Designing a minibinder for a Tepidibacter nuclease superfamily protein

The surface in question is a largely helical patch, with a neighbouring strand, on a PD-(D/E)XK nuclease superfamily protein from Tepidibacter. The binder is an 89-residue helical miniprotein. All structures and binding effects here come from computation, not experiment.

Target sequence: MEKLKNIYFSQSCIDTYDTCKLKFKKIYIDNINWSGDNKNFGSKFHLLAQRYYVGIDTNLDKTKEEYVFFENLKKFLRRDKNMYPEYTIRYKRGDLKLLAKIDLLKIEENKITIYDWKTNKSKLDRYQLENSYQTKIYLHNVTENFKVLPKNVTLIYYNPRFNEFLEVYYSDEKHLKYKLELKNKIIEIVNQKVFDEKLGKHCKFCQFNAICNEQWTNIDFLLDY

Starting binder: GEDVIDLISTFLANVENGEFDEEDILELLVYLLWEMAKGDDDDGSILKEFIKELLKRVDDKGEDKLVKKMSVIFSEDTVEKVVKILKSL

Here is the predicted structure of the unmutated complex.
Amino acid sequence: MEKLKNIYFSQSCIDTYDTCKLKFKKIYIDNINWSGDNKNFGSKFHLLAQRYYVGIDTNLDKTKEEYVFFENLKKFLRRDKNMYPEYTIRYKRGDLKLLAKIDLLKIEENKITIYDWKTNKSKLDRYQLENSYQTKIYLHNVTENFKVLPKNVTLIYYNPRFNEFLEVYYSDEKHLKYKLELKNKIIEIVNQKVFDEKLGKHCKFCQFNAICNEQWTNIDFLLDY
Amino acid sequence: GEDVIDLISTFLANVENGEFDEEDILELLVYLLWEMAKGDDDDGSILKEFIKELLKRVDDKGEDKLVKKMSVIFSEDTVEKVVKILKSL
Repeated sequence: MEKLKNIYFSQSCIDTYDTCKLKFKKIYIDNINWSGDNKNFGSKFHLLAQRYYVGIDTNLDKTKEEYVFFENLKKFLRRDKNMYPEYTIRYKRGDLKLLAKIDLLKIEENKITIYDWKTNKSKLDRYQLENSYQTKIYLHNVTENFKVLPKNVTLIYYNPRFNEFLEVYYSDEKHLKYKLELKNKIIEIVNQKVFDEKLGKHCKFCQFNAICNEQWTNIDFLLDY
Repeated sequence: GEDVIDLISTFLANVENGEFDEEDILELLVYLLWEMAKGDDDDGSILKEFIKELLKRVDDKGEDKLVKKMSVIFSEDTVEKVVKILKSL
């Protein structure tokens, strides 16, 4: 309960809670966290992007999978002084604590643009992205942190695999709505008392799979009883 | 719509449980008044009842804060429409 109120909630945190409350408890309450350098394409691409926008030139081997997509990124958005990669915003107002880890923030006199790099092998889905907690937290936290009008904040999702992007515009109405939705969600989570496992397709890739395989067998017997 | 009603219902439960402060209530009031101002005339009875209930939780100083918040967010035309709605309550 007290530990829950100290959490800064990110999209990853909230999505974990919605996916499996037991996994949420293990990671965010018990602090059993497996983090390591992930060698997958997404992690490599985000690192390349970060280096580029801080001004580091990477001589990337043209035979690497990420070369073409990194070249697409550079053509899509050339680096500039007003760009801040891997920008973190911790928002706090009372019990509402929200964490945004932004891939790239571009700050102009009358406009702030949030960029998020998607490396999925599927095209961008506007409905899914606009309704995601990532969209809500990013737009909210940037607007509040920089004290700008919502209409002057835009979020752009970019996927270099398809060289496609999606713009999500913001407004006073969205800002009020998102804040209320986020408050309601955070209160739901911080008042959660029982953190049961939820078996599903996500268990295949869960870091706690081995533990739940034993518990899954025992729990299935008890739940059926 | 139903999305708005679900949001309000959850919020009211949180207010009853003491999870929200006056600023939260004012922000919800601004949102509800915005929804009424942009909607047609026939969606109002449920929203009006929610607004009435929330206004009971706001003192005279809170009402001044509400007007101030609306003036920053809404156009003058919208503020006039919202004030008319408030007087009808």

Each round makes substitutions in the binder and compares the variant with the running best, initially the starting design.

Problem: Is predicted binding diminished in the T10S, F20D, W34H variant?

Solution: Yes, diminished. The substitutions trim helix 1, put charge in the following loop and shrink an aromatic ring in helix 2. Neither the start nor the variant can be placed reliably on the target, so contacts offer no explanation.

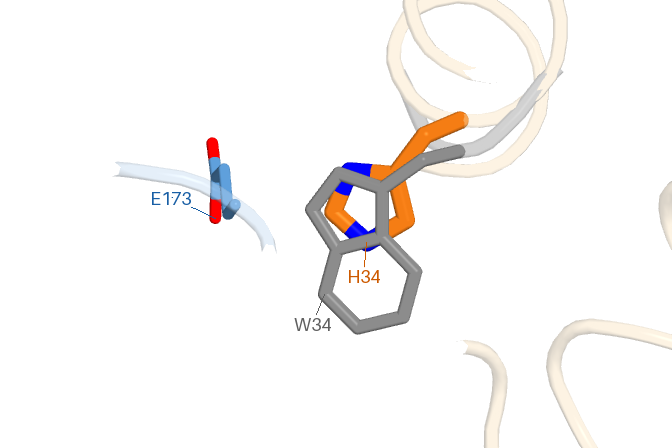
W34H near target E173, with the old side chain gray, the new one orange and target residues blue. Here and below, any dashes link polar atoms that lie close in one sampled model; the text follows the consensus of the predictions, so the two can differ.

Problem: Is D21R with E23D predicted to enhance affinity, reduce it or leave it alone?

Solution: Reduce it. A loop charge is reversed and an acid in helix 2 shortened, but the docking stays too uncertain to say why that hurts.

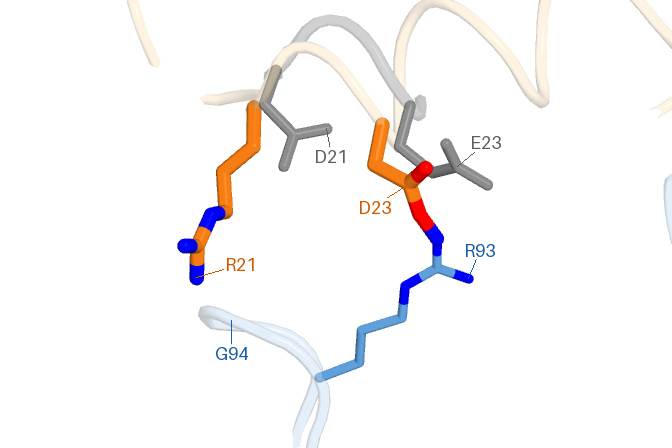
D21R and E23D near target R93 and G94.

Problem: Are D3G and Y31H worth making?

Solution: Probably not; binding is predicted to fall. Glycine may loosen helix 1, and histidine offers less nonpolar surface in helix 2, though no dependable pose supports either idea.

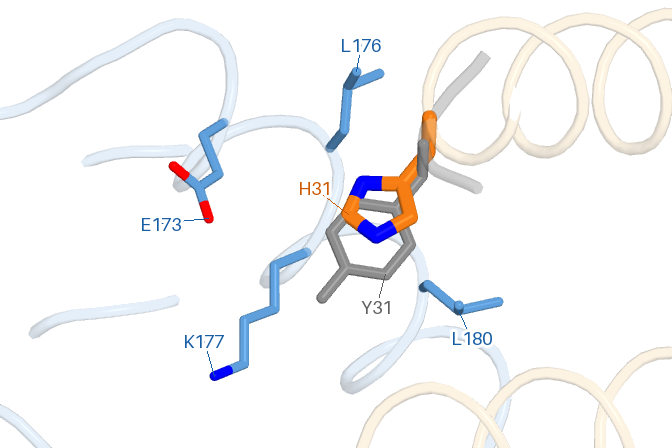
Y31H with target E173, L176, K177 and L180.

Problem: Does W34I with L86A diminish predicted binding?

Solution: No, it is about the same. Hydrophobic side chains shrink in helices 2 and 5, and the placement remains unresolved. The start stays the running best.

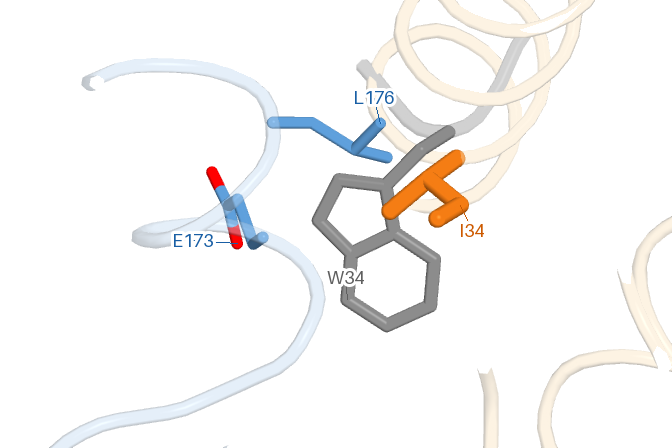
W34I beside target E173 and L176.

Problem: How would you categorise the predicted effect of Y31R?

Solution: Affinity-reducing. This lone substitution suggests that helix 2 is better served here by an aromatic ring than by a flexible positive chain, although there are no trustworthy contacts to compare.

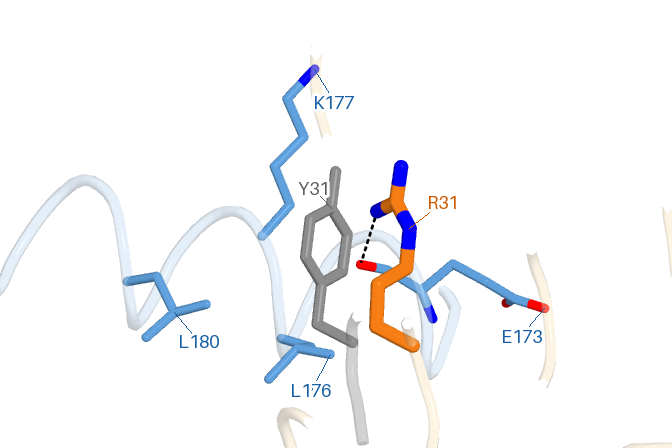
Y31R with target E173, L176, K177 and L180.

Problem: Would L28W with Y31N pay off?

Solution: Probably not; weaker binding is expected. Helix 2 gains a ring at one position and loses one a turn later. With the pose still doubtful, their effects cannot be separated.

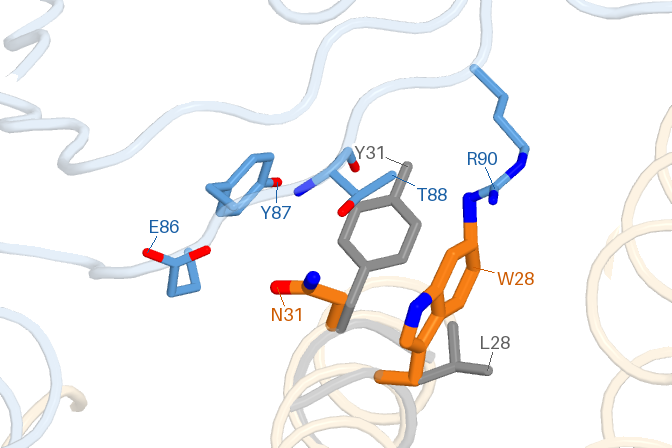
Y31N and L28W with target E86, Y87, T88 and R90, the old binder laid onto the new pose.

Problem: Is modelled binding diminished by E19I?

Solution: Yes. The loop trades an acid for a side chain unable to hydrogen bond, but no firm placement shows whether that is the cause.

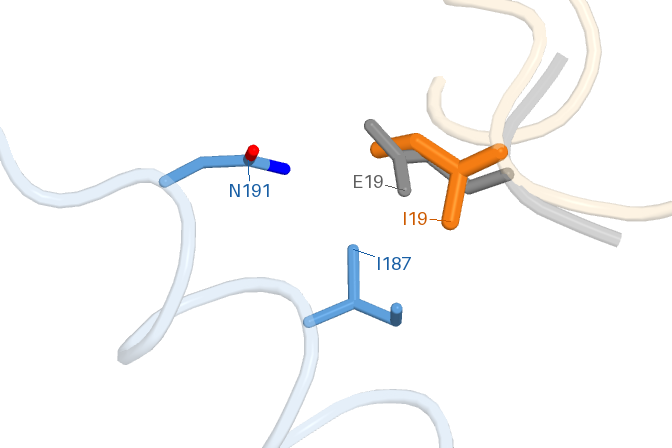
E19I near target I187 and N191.

Problem: Categorise L28R with Y31A by its predicted effect on affinity.

Solution: Affinity-reducing. Both strip hydrophobic surface from helix 2. The binder again finds no convincing position, so the reason is open.

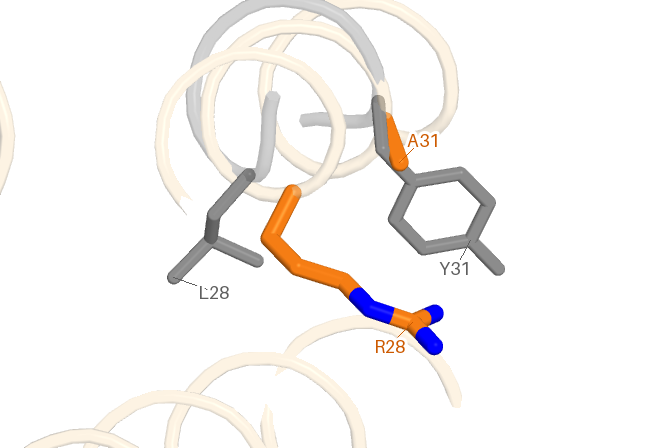
Y31A and L28R, the old binder laid onto the new pose, with no target residue close enough to draw.

Problem: Is D24W worth trying?

Solution: Probably, yes. A large gain in binding is predicted, and the binder now has a credible pose. The tryptophan in helix 2 lies against target R93, L96, K179, L180 and K183. Leucines and the hydrocarbon stems of arginine and lysine suit a broad ring, which plausibly anchors the helix. D24W joins the running best.

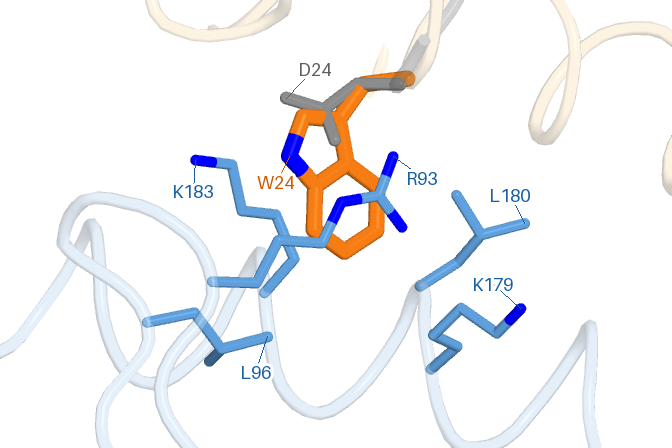
D24W among target R93, L96, K179, L180 and K183.

Problem: Is predicted binding diminished in the F20Q, F74Y variant?

Solution: Yes, greatly. Binder F20 rests on target K183 and I187, whereas Q20 keeps no lasting contact. In another loop, Y74 reaches target D172, H175 and L176, where F74 had no steady partner. The binder shifts, and its E19 loses hydrogen bonds to target K183 and N191 and contact with I187. Losing the hydrophobic F20 may unseat that loop, though F74Y could share the blame.

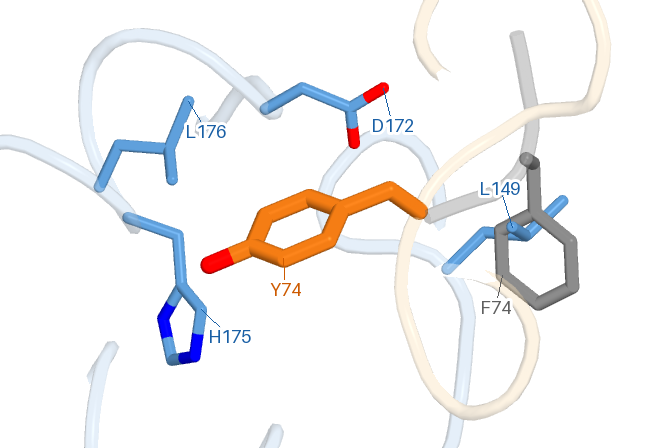
F74Y with target L149, D172, H175 and L176, the old binder laid onto the new pose.

Problem: Where does E23R fall: predicted to enhance affinity, reduce it or be neutral?

Solution: It is predicted to reduce it. Binder E23 only grazes target R93, while R23, in a different pose, just brushes target E181. Such faint contacts explain little, but a positive charge may be unwelcome near R93.

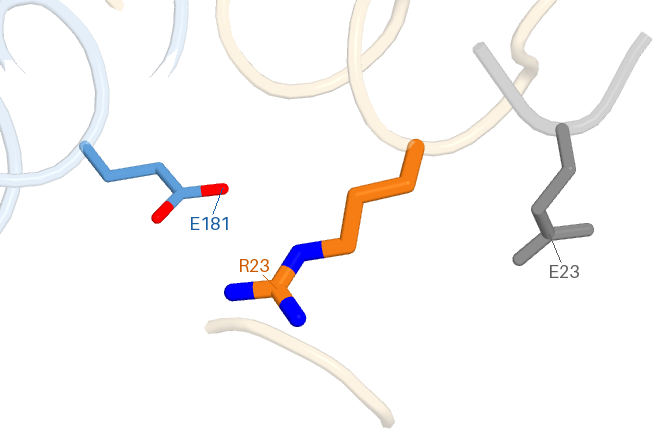
E23R near target E181, the old binder laid onto the new pose.

Problem: Is the combination D6N, E23R and W24D worth it?

Solution: Probably not; binding is predicted to fall sharply. Position 6 in helix 1 has no stable contact either way. Binder R23 forms a salt bridge with target E144 but sits close to the like-charged R93 and K179. D24 replaces the tryptophan's broad contact with a salt bridge to target K183. The pose moves, and binder N14 and E19 lose hydrogen bonds to target N184 and K183. Repulsion and lost packing may both contribute.

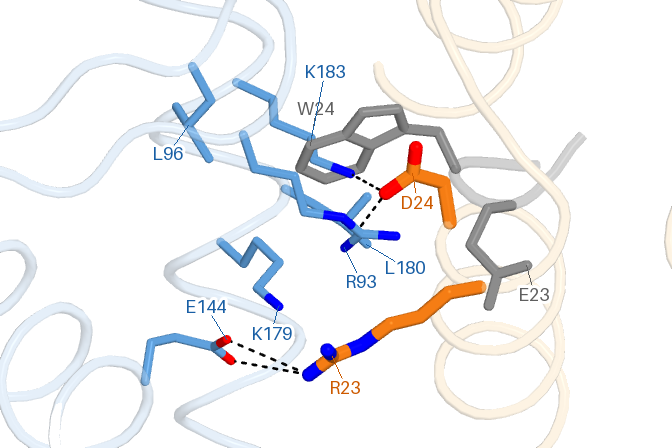
W24D and E23R with target R93, E144, K179 and K183.

Problem: Do Y31S, E35M and F74L diminish computed binding?

Solution: Yes, severely, and the pose becomes unreliable. In the running best, Y31 covers target L176, K177 and L180, E35 lies near the like-charged target E173, and F74 has no steady contact. Serine cannot cover that surface, making it the likeliest cause, although the round does not isolate it.

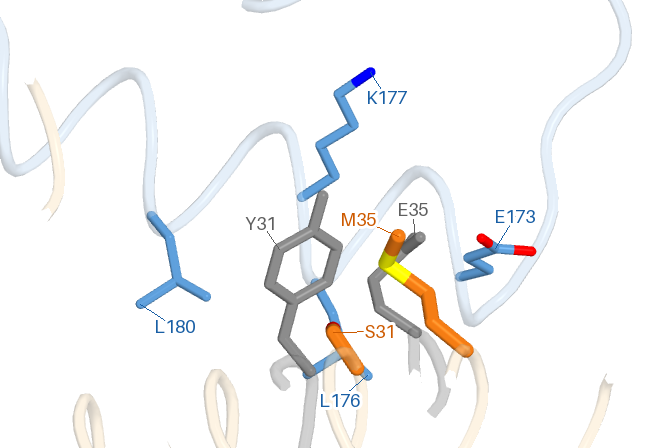
Y31S and E35M with target E173, L176, K177 and L180, the variant laid onto the earlier design's pose.

Problem: Categorise the predicted effect of F11S, W24D and W34S together.

Solution: Affinity-enhancing. In helix 1, S11 hydrogen bonds to target N184, where F11 leaned on L180 and N184. D24 gives up the ring's wide contact but forms salt bridges with target R93 and K183. S34 loses the tryptophan's packing and hydrogen bond with target E173. Binder L7 and F20 now reach target L180, while E19 loses its backbone hydrogen bond to K183.

Removing bulky rings may let the binder settle differently. Since D24 is the starting residue, its success appears to depend on the accompanying changes, and tryptophan there is evidently dispensable. All three substitutions carry forward.

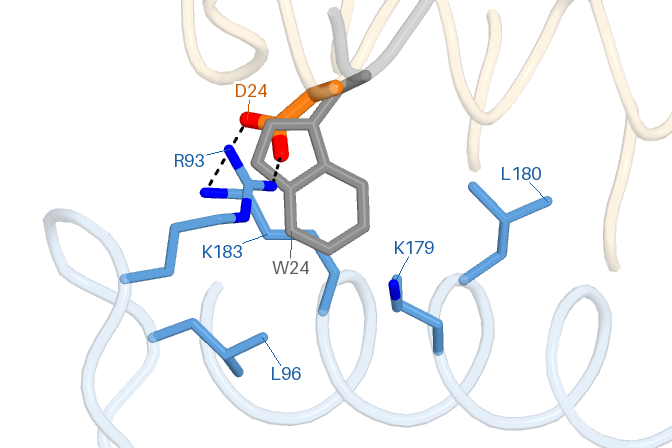
W24D with target R93, L96, K179, L180 and K183.

Problem: Are E27D and S34I worth adding?

Solution: Probably, yes; tighter binding is predicted. The shorter acid in helix 2 keeps its salt bridge to target K179 and also touches L176. I34 lies against target E173, which serine did not hold. Binder E23 gains a salt bridge to K179, although binder K69 comes near that same positive charge. A closer fit along helix 2 may explain the gain, with neither substitution credited alone. Both enter the running best.

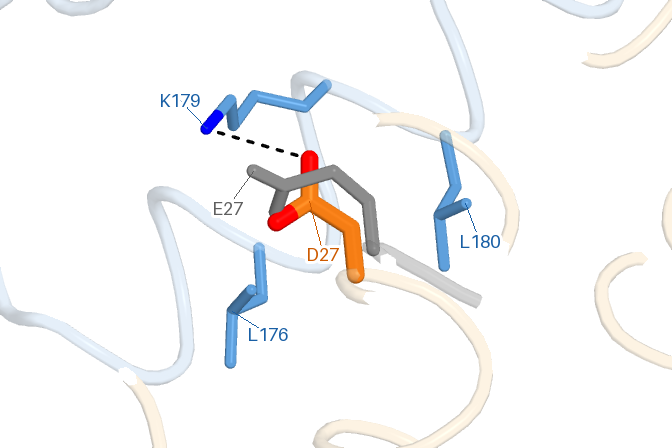
E27D with target L176, K179 and L180.

Problem: Is predicted binding diminished in the V30T, E35A variant?

Solution: Yes, diminished. T30 still meets target L176, but brings a hydroxyl to a leucine that valine suited. A35 removes a like-charge approach to target E173 and makes no steady contact. Binder D27 gains a salt bridge to target R93 but stops packing against L176 and K179, and binder E23 loses its bridge to K179. These losses may outweigh any relief from repulsion.

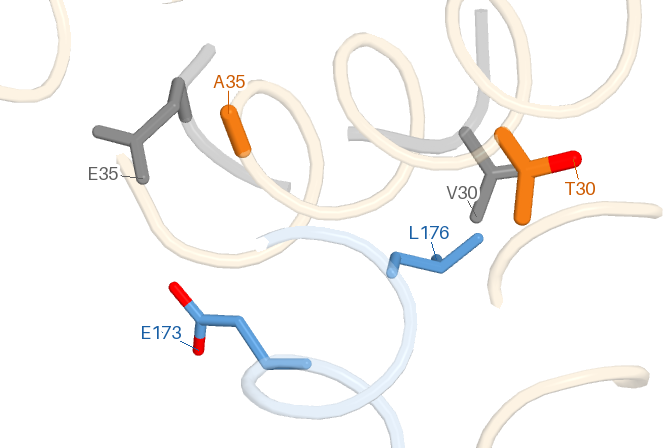
V30T and E35A beside target E173 and L176.

The best design overall is the one produced by E27D with S34I. It differs from the start by F11S, E27D and W34I, has a confidently modelled interface and is predicted to bind far better.

Final binder: GEDVIDLISTSLANVENGEFDEEDILDLLVYLLIEMAKGDDDDGSILKEFIKELLKRVDDKGEDKLVKKMSVIFSEDTVEKVVKILKSL

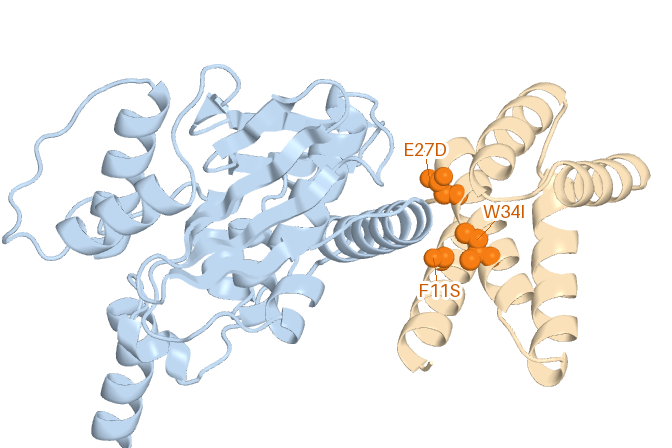
The final complex, with the target pale blue, the binder pale orange and side chains that differ from the start as orange spheres.

The predictions favor a hydrophobic core with polar and charged edges. Binder L7, F20, L28 and Y31 gather around target L180, V30 covers L176, and F20 also reaches K183 and I187. Acids at binder positions 21, 23, 24 and 27 meet the target's positive cluster of R93, K179 and K183. Polar S11 and N14 hydrogen bond to target N184, as binder E19 does to N191. At the other end, binder I34 and K38 meet target E173 through packing and a salt bridge, respectively.

The predictions disfavor arginine at binder positions 23 and 31 and isoleucine at 19, each tested alone. Every variant that replaces F20 or Y31 fares worse, as does the one with a polar residue at 30, though most of that evidence comes from combined substitutions. Tryptophan at 24 can anchor the binder, but the best predicted design pairs aspartate there with serine at 11 and isoleucine at 34.